Fitting a small helical binder to a Bacillus CheW-like protein

A greasy loop poses an awkward chemical problem. Its side chains offer nonpolar surface to bury, but its backbone is polar, and covering that backbone costs it hydrogen bonds to water. The site here, on a CheW-like domain-containing protein from an unclassified Bacillus, combines such a loop with neighboring strands that carry both hydrophobic and charged residues. All structures and binding effects described here are computed predictions, not measurements.

The target sequence is: MKDSQKIVVITSGEEEFGLPIETVQSIEKPVSLTAIPHFSDAVEGMAAIRDTLIPMISIQKVLFPHKKPSEKQGKWILLNTDGMAIGLIADDAREILDIADEQIKIAGFLGYQKTKYITGVADLGEGRLISIIDPQVLCQSIEGISGIEEYILNQQSG

The starting design, an 89-residue minibinder, is: MSKEEKLEKEVKELYEKLTELILKYFRENGNPFGGDSKTAEEMTAQEFAAMVVFLYENFPEEQIYAAESGDLEDIKEFFEKAIEYVESQ

This is the structural model for those sequences.
């Protein structure tokens, strides 16, 4: 039995979020995006990475849709998700923490609608809270995500 | 509507009410994590994290863990207790 987990800490503004380390494929510097129409505002566009088209999702727009977009170049976090490859755009992604299970407050039973992808909160003391995100649930919560998958498949076949 | 569907609706409504009450409590008593949200739909991730901590600080872990089972009756009971607590503050 594991009594701790490792998370990759990402930031949006002054807030910190955690991705379970096994869900992170790589962290990349941003490159160019191709816009795609008629999907969630949080979908910034498509990137071609190693011959794979990957939708890039702004964590800022998912979490703070009413705030002005960040002007930072940011980091791209490529995810290990079932099915379509997905990437997150965050302001930064520099720290890996090993969090004891006792420091994690389980939140899944509270996750109705827009917060259902937050499965826990790591309380590190001194006011440092890290919301732990399940990327698979996040992907499923993006409006129109199934249409993006069809769009990608049609582009690759033709 | 099935019995399970009615219970799911009840739990969702209790969640929304509980969230609104906690957000009001934060506005009236200071929220160290910021935010002025009034509804569950408006709530930010930081406000959600603060709500999680608030519940763990004010309720025994075994009550919270019972709700973590995913059993809607247990979740309903917990939300009802939490609402009564926050309303008494």

The binder lays its second helix across target F17, V121, L129 and the nearby loop, while its other helices gather around that loop's F109, L110 and Y112. Every mutation is in the binder, and each mutant is built on and compared with the incumbent, the best design so far.

With L72->K and F79->Y, the modelled interface improves. Binder F79 lay against target F109, L110 and Y112; the tyrosine keeps L110 and hydrogen bonds to the backbone of F109. Position 72, also in the fourth helix, goes from grazing target Y112 to making no steady contact. The new bond is a plausible cause, though the pair cannot separate the effects. Both mutations enter the incumbent.

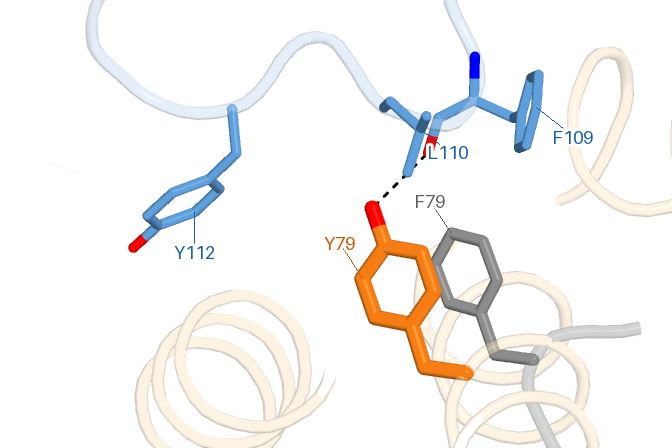
F79->Y beside target F109, L110 and Y112, with the old side chain in gray, the new one in orange and target residues in blue. Throughout, dashed lines are the polar contacts of just the one model drawn; only those that persist from model to model count as bonds in the text.

The pair V53->P and Y79->F is predicted to weaken binding. In the second helix, proline retains valine's contact with target L129 but loses K105, and it may strain the helix. Phenylalanine gives up the bond to the target's F109 backbone. Either could be responsible, and neither is kept.

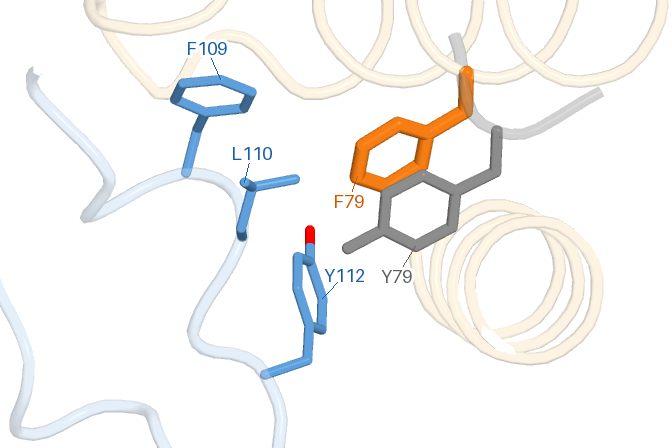
Y79->F near target F109, L110 and Y112.

Combining F48->M with Y79->I is predicted to be damaging. Binder F48, in the second helix, nestles among target A107, L110, T115 and I118, whereas methionine holds only T115. Isoleucine at 79 has no lasting target contact. Losing both rings probably leaves the loop poorly supported, and the incumbent stays.

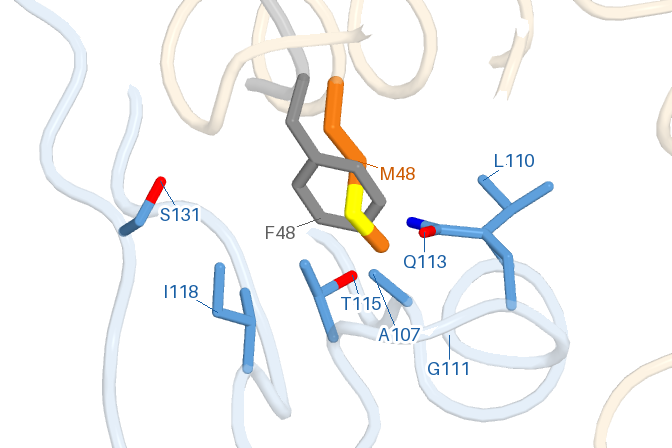
F48->M among target A107, L110, T115 and I118.

The mutant carrying F33->N and A45->P is expected to be a stronger binder. Loop residue F33 rested on target G127 and L129; asparagine keeps L129 and hydrogen bonds to the G127 backbone. Proline at 45 gives up alanine's backbone bond to target E15 but extends its packing from F17 to L63 and F64. It sits at the start of the second helix, where proline is usually comfortable. A backbone hydrogen bond also appears between binder E8 and target Y112. Both mutations carry forward and share the credit.

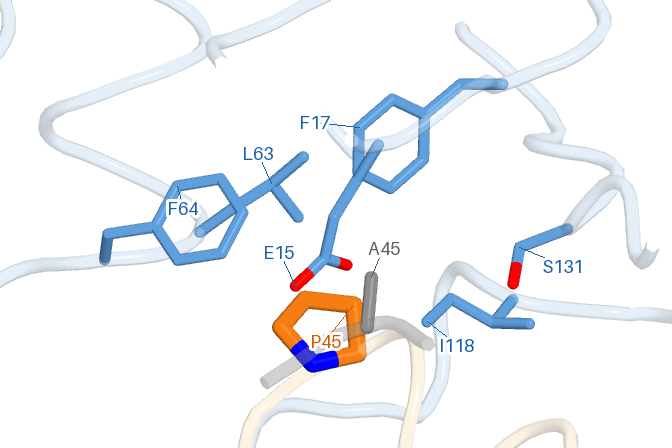
A45->P with target E15, F17, L63 and F64.

When Y79->F is made alone, the modelled interface deteriorates. The ring still lies against target F109 and L110, but it cannot bond to the F109 backbone, and binder E8 also loses its bond. Since only a hydroxyl has been removed, that group appears to matter. Tyrosine stays.

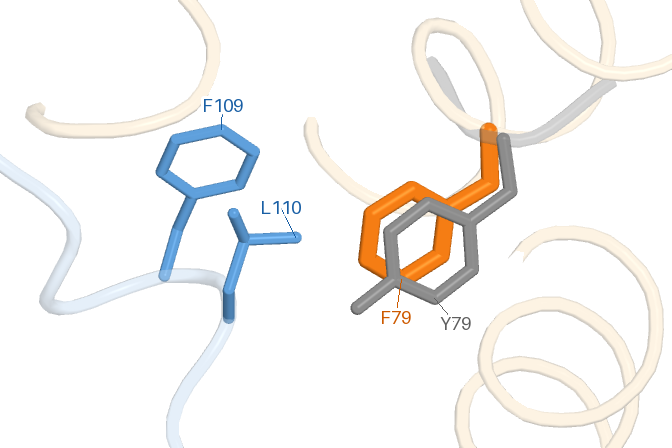
Y79->F against target F109 and L110.

Together, E8->A and E68->Y are predicted to weaken binding. Alanine in the first helix loses touch with target Y112. In the third helix, binder E68 hydrogen bonds to the backbone of target G108 and F109; tyrosine covers these residues and I106 without making those bonds. Packing may be a poor substitute here, and both mutations are dropped.

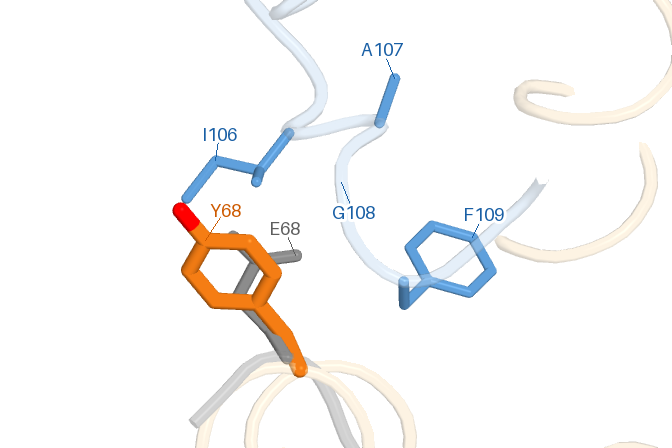
E68->Y beside target I106, G108 and F109.

For F48->W with L55->Y, the prediction is a much weaker binder. Tryptophan keeps target T115 and I118 but loses A107 and L110. Further along the helix, tyrosine keeps leucine's contact with target F109 but not with L110. Binder Y15 and Y79 lose L110 too, suggesting that the larger side chains disturb its seat. The incumbent is unchanged.

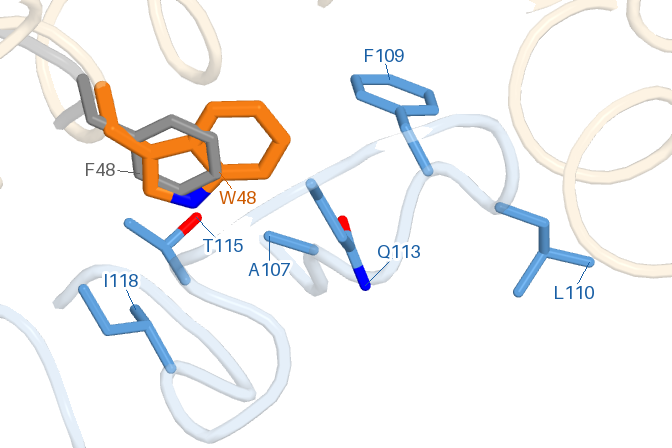
F48->W with target A107, L110, T115 and I118.

K12->M and M51->Q are predicted to be tolerated, with essentially no change. In the first helix, methionine packs against target Y112 as lysine did and also reaches Q113. In the second, glutamine takes over methionine's contact with target L110. Both positions seem to allow some latitude, but with no gain the mutant is not adopted.

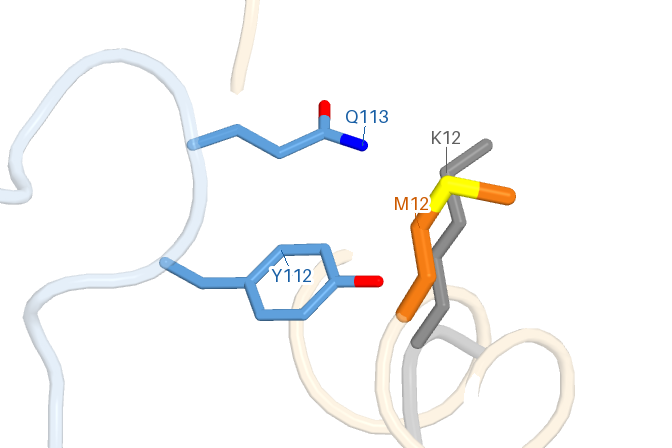
K12->M next to target Y112 and Q113.

Pairing K12->L with E68->Y makes the modelled interface deteriorate. Leucine preserves the contact with target Y112, while tyrosine again forfeits the bonds to the target's G108 and F109 backbone. Binder E57 also comes near target D123, a like charge. The repetition casts suspicion on position 68 without isolating it, and the incumbent stands.

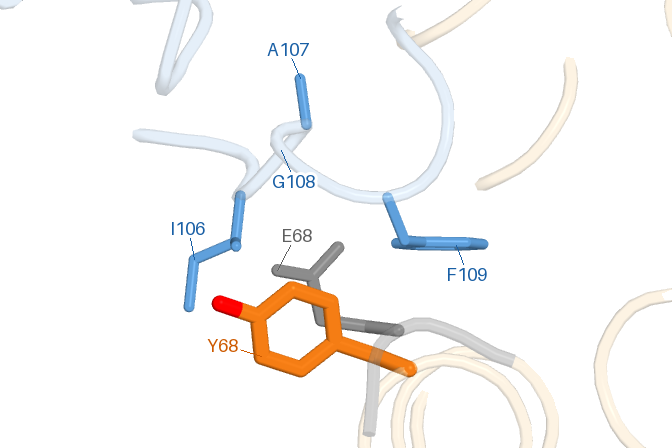
E68->Y alongside target I106, G108 and F109.

On its own, Y56->L is predicted to be severely damaging. Binder Y56, in the second helix, packs against target K105, I106 and F109 and hydrogen bonds to the I106 backbone. Leucine still touches K105 and F109 but loses I106 entirely, as does binder Y65. The tyrosine's reach and hydroxyl probably anchor this end of the loop, so it is retained.

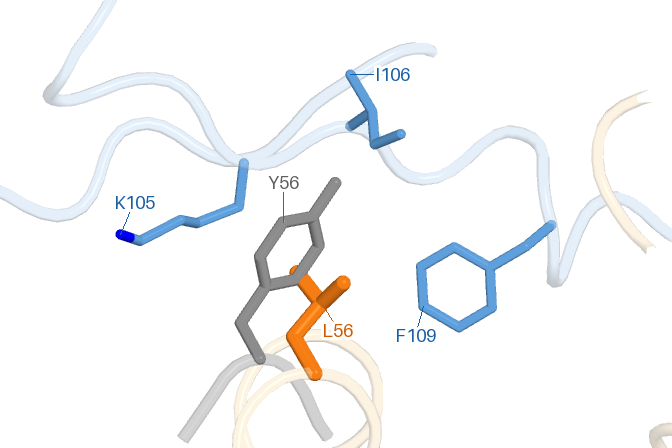
Y56->L with target K105, I106 and F109.

A weaker binder is expected from P32->T with E68->L. Loop residue P32 only brushed target G127, and threonine makes no steady contact. Leucine at 68 lies against target I106, G108 and F109 but, like tyrosine, leaves their backbone without glutamate's hydrogen bonds. That loss is the likelier explanation, and neither mutation is kept.

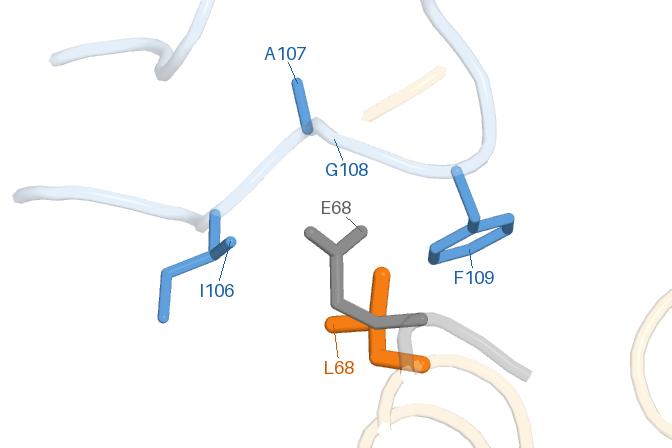
E68->L beside target I106, G108 and F109.

The combination of N33->E and F48->M is predicted to weaken binding. Glutamate only skims target G127 and L129, losing asparagine's backbone bond, perhaps because a carboxylate has no hydrogen to donate. Methionine this time reaches target L110, T115 and I118, though it still misses A107. The incumbent holds.

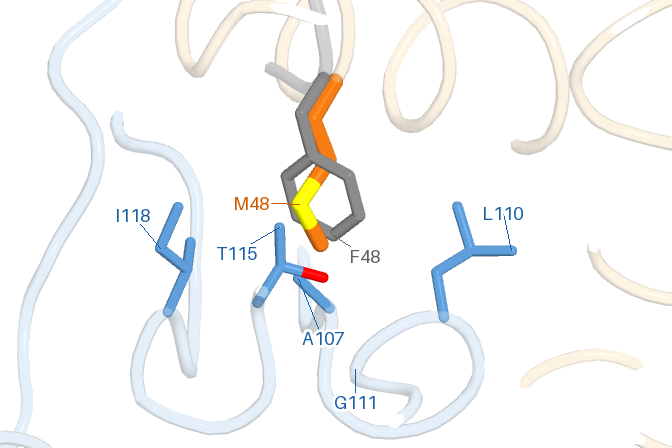
F48->M surrounded by target A107, L110, T115 and I118.

With Y79->E, the modelled interface deteriorates. Glutamate makes no steady target contact, surrendering both the bond to the F109 backbone and the packing on L110. Binder E68 also loses its bond to target G108. Polarity alone seems insufficient at 79, and tyrosine remains.

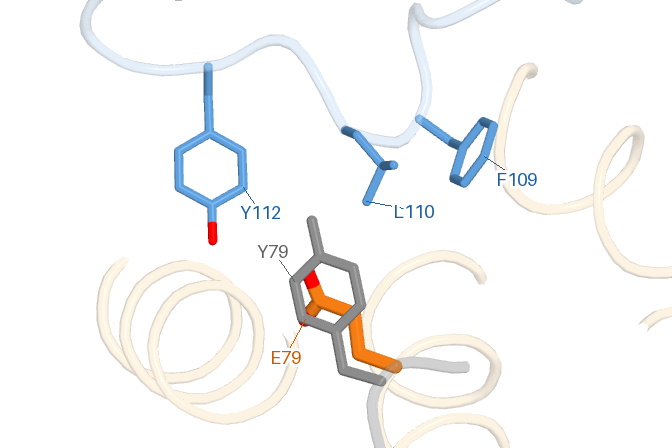
Y79->E near target F109, L110 and Y112.

The conservative change V53->L is predicted to be damaging. Leucine touches the same target residues as valine, K105, D123 and L129, so the contacts do not explain the result. Valine stays.

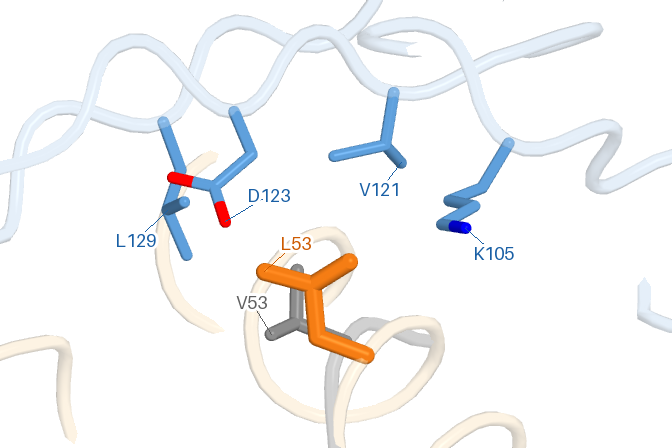
V53->L with target K105, D123 and L129.

F48->H is predicted to be advantageous. Histidine gives up phenylalanine's contact with target A107, keeps L110, T115 and I118, and adds a hydrogen bond to the L110 backbone. The gain comes even though binder E8 and V11 lose target Y112. A compact ring with a polar group seems to suit this pocket, a combination that neither methionine nor bulky tryptophan offers. This mutant becomes the incumbent.

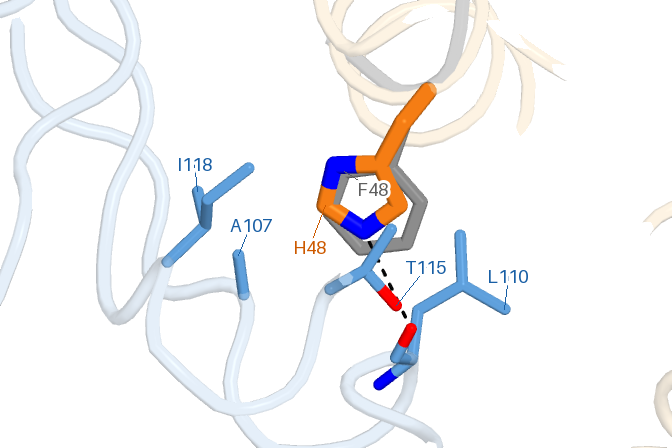
F48->H among target A107, L110, T115 and I118.

A40->D with L55->W is predicted to weaken binding sharply. In the binder's loop, aspartate turns a glancing contact with target K114 into a salt bridge, although neighboring E41 loses its backbone bond to that lysine. Tryptophan at 55 keeps target L110 but loses F109, and binder Y15 parts from target L110 and T115. Bulk at 55 may again be the problem, and the salt bridge does not rescue the pair. Both are discarded.

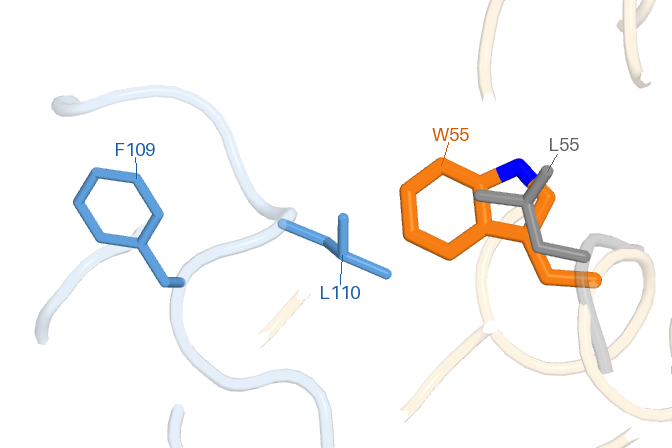
L55->W against target F109 and L110.

The best design overall carries F33->N, A45->P, F48->H, L72->K and F79->Y. It is expected to be a much stronger binder than the start, and its interface is modelled with confidence.

Its sequence is: MSKEEKLEKEVKELYEKLTELILKYFRENGNPNGGDSKTAEEMTPQEHAAMVVFLYENFPEEQIYAAESGDKEDIKEFYEKAIEYVESQ

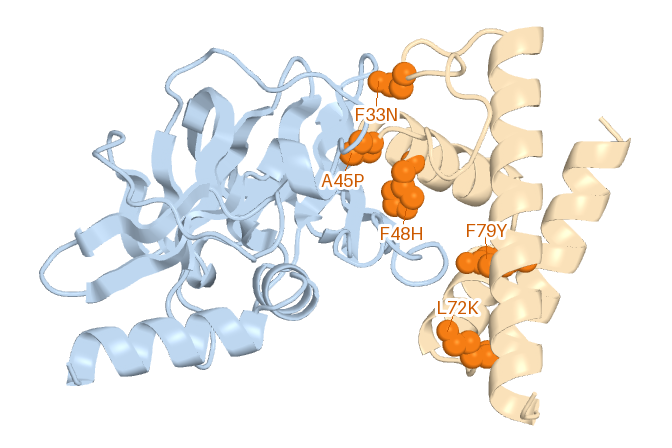
The whole final complex, with the target in pale blue, the binder in pale orange and side chains that differ from the start as orange spheres.

Against this target, the predictions favor side chains that pack while also hydrogen bonding to exposed backbone. Binder Y56 does this at target I106, Y79 at F109 and H48 at L110, and single mutations support each choice. Binder E68, bonding to target G108 and F109, and N33, bonding to G127, fit the same pattern, though their evidence comes from paired changes.

Around these, the predictions favor modest nonpolar residues: binder P45 against target F17, L63 and F64, V53 against K105 and L129, and L55 against F109 and L110. Binder positions 12 and 51 look more forgiving. The changes to avoid are those that remove the backbone hydrogen bonds made from 33, 48, 56, 68 and 79, replace valine at 53 with leucine, or, judging from paired mutations, bring larger rings to 48 and 55.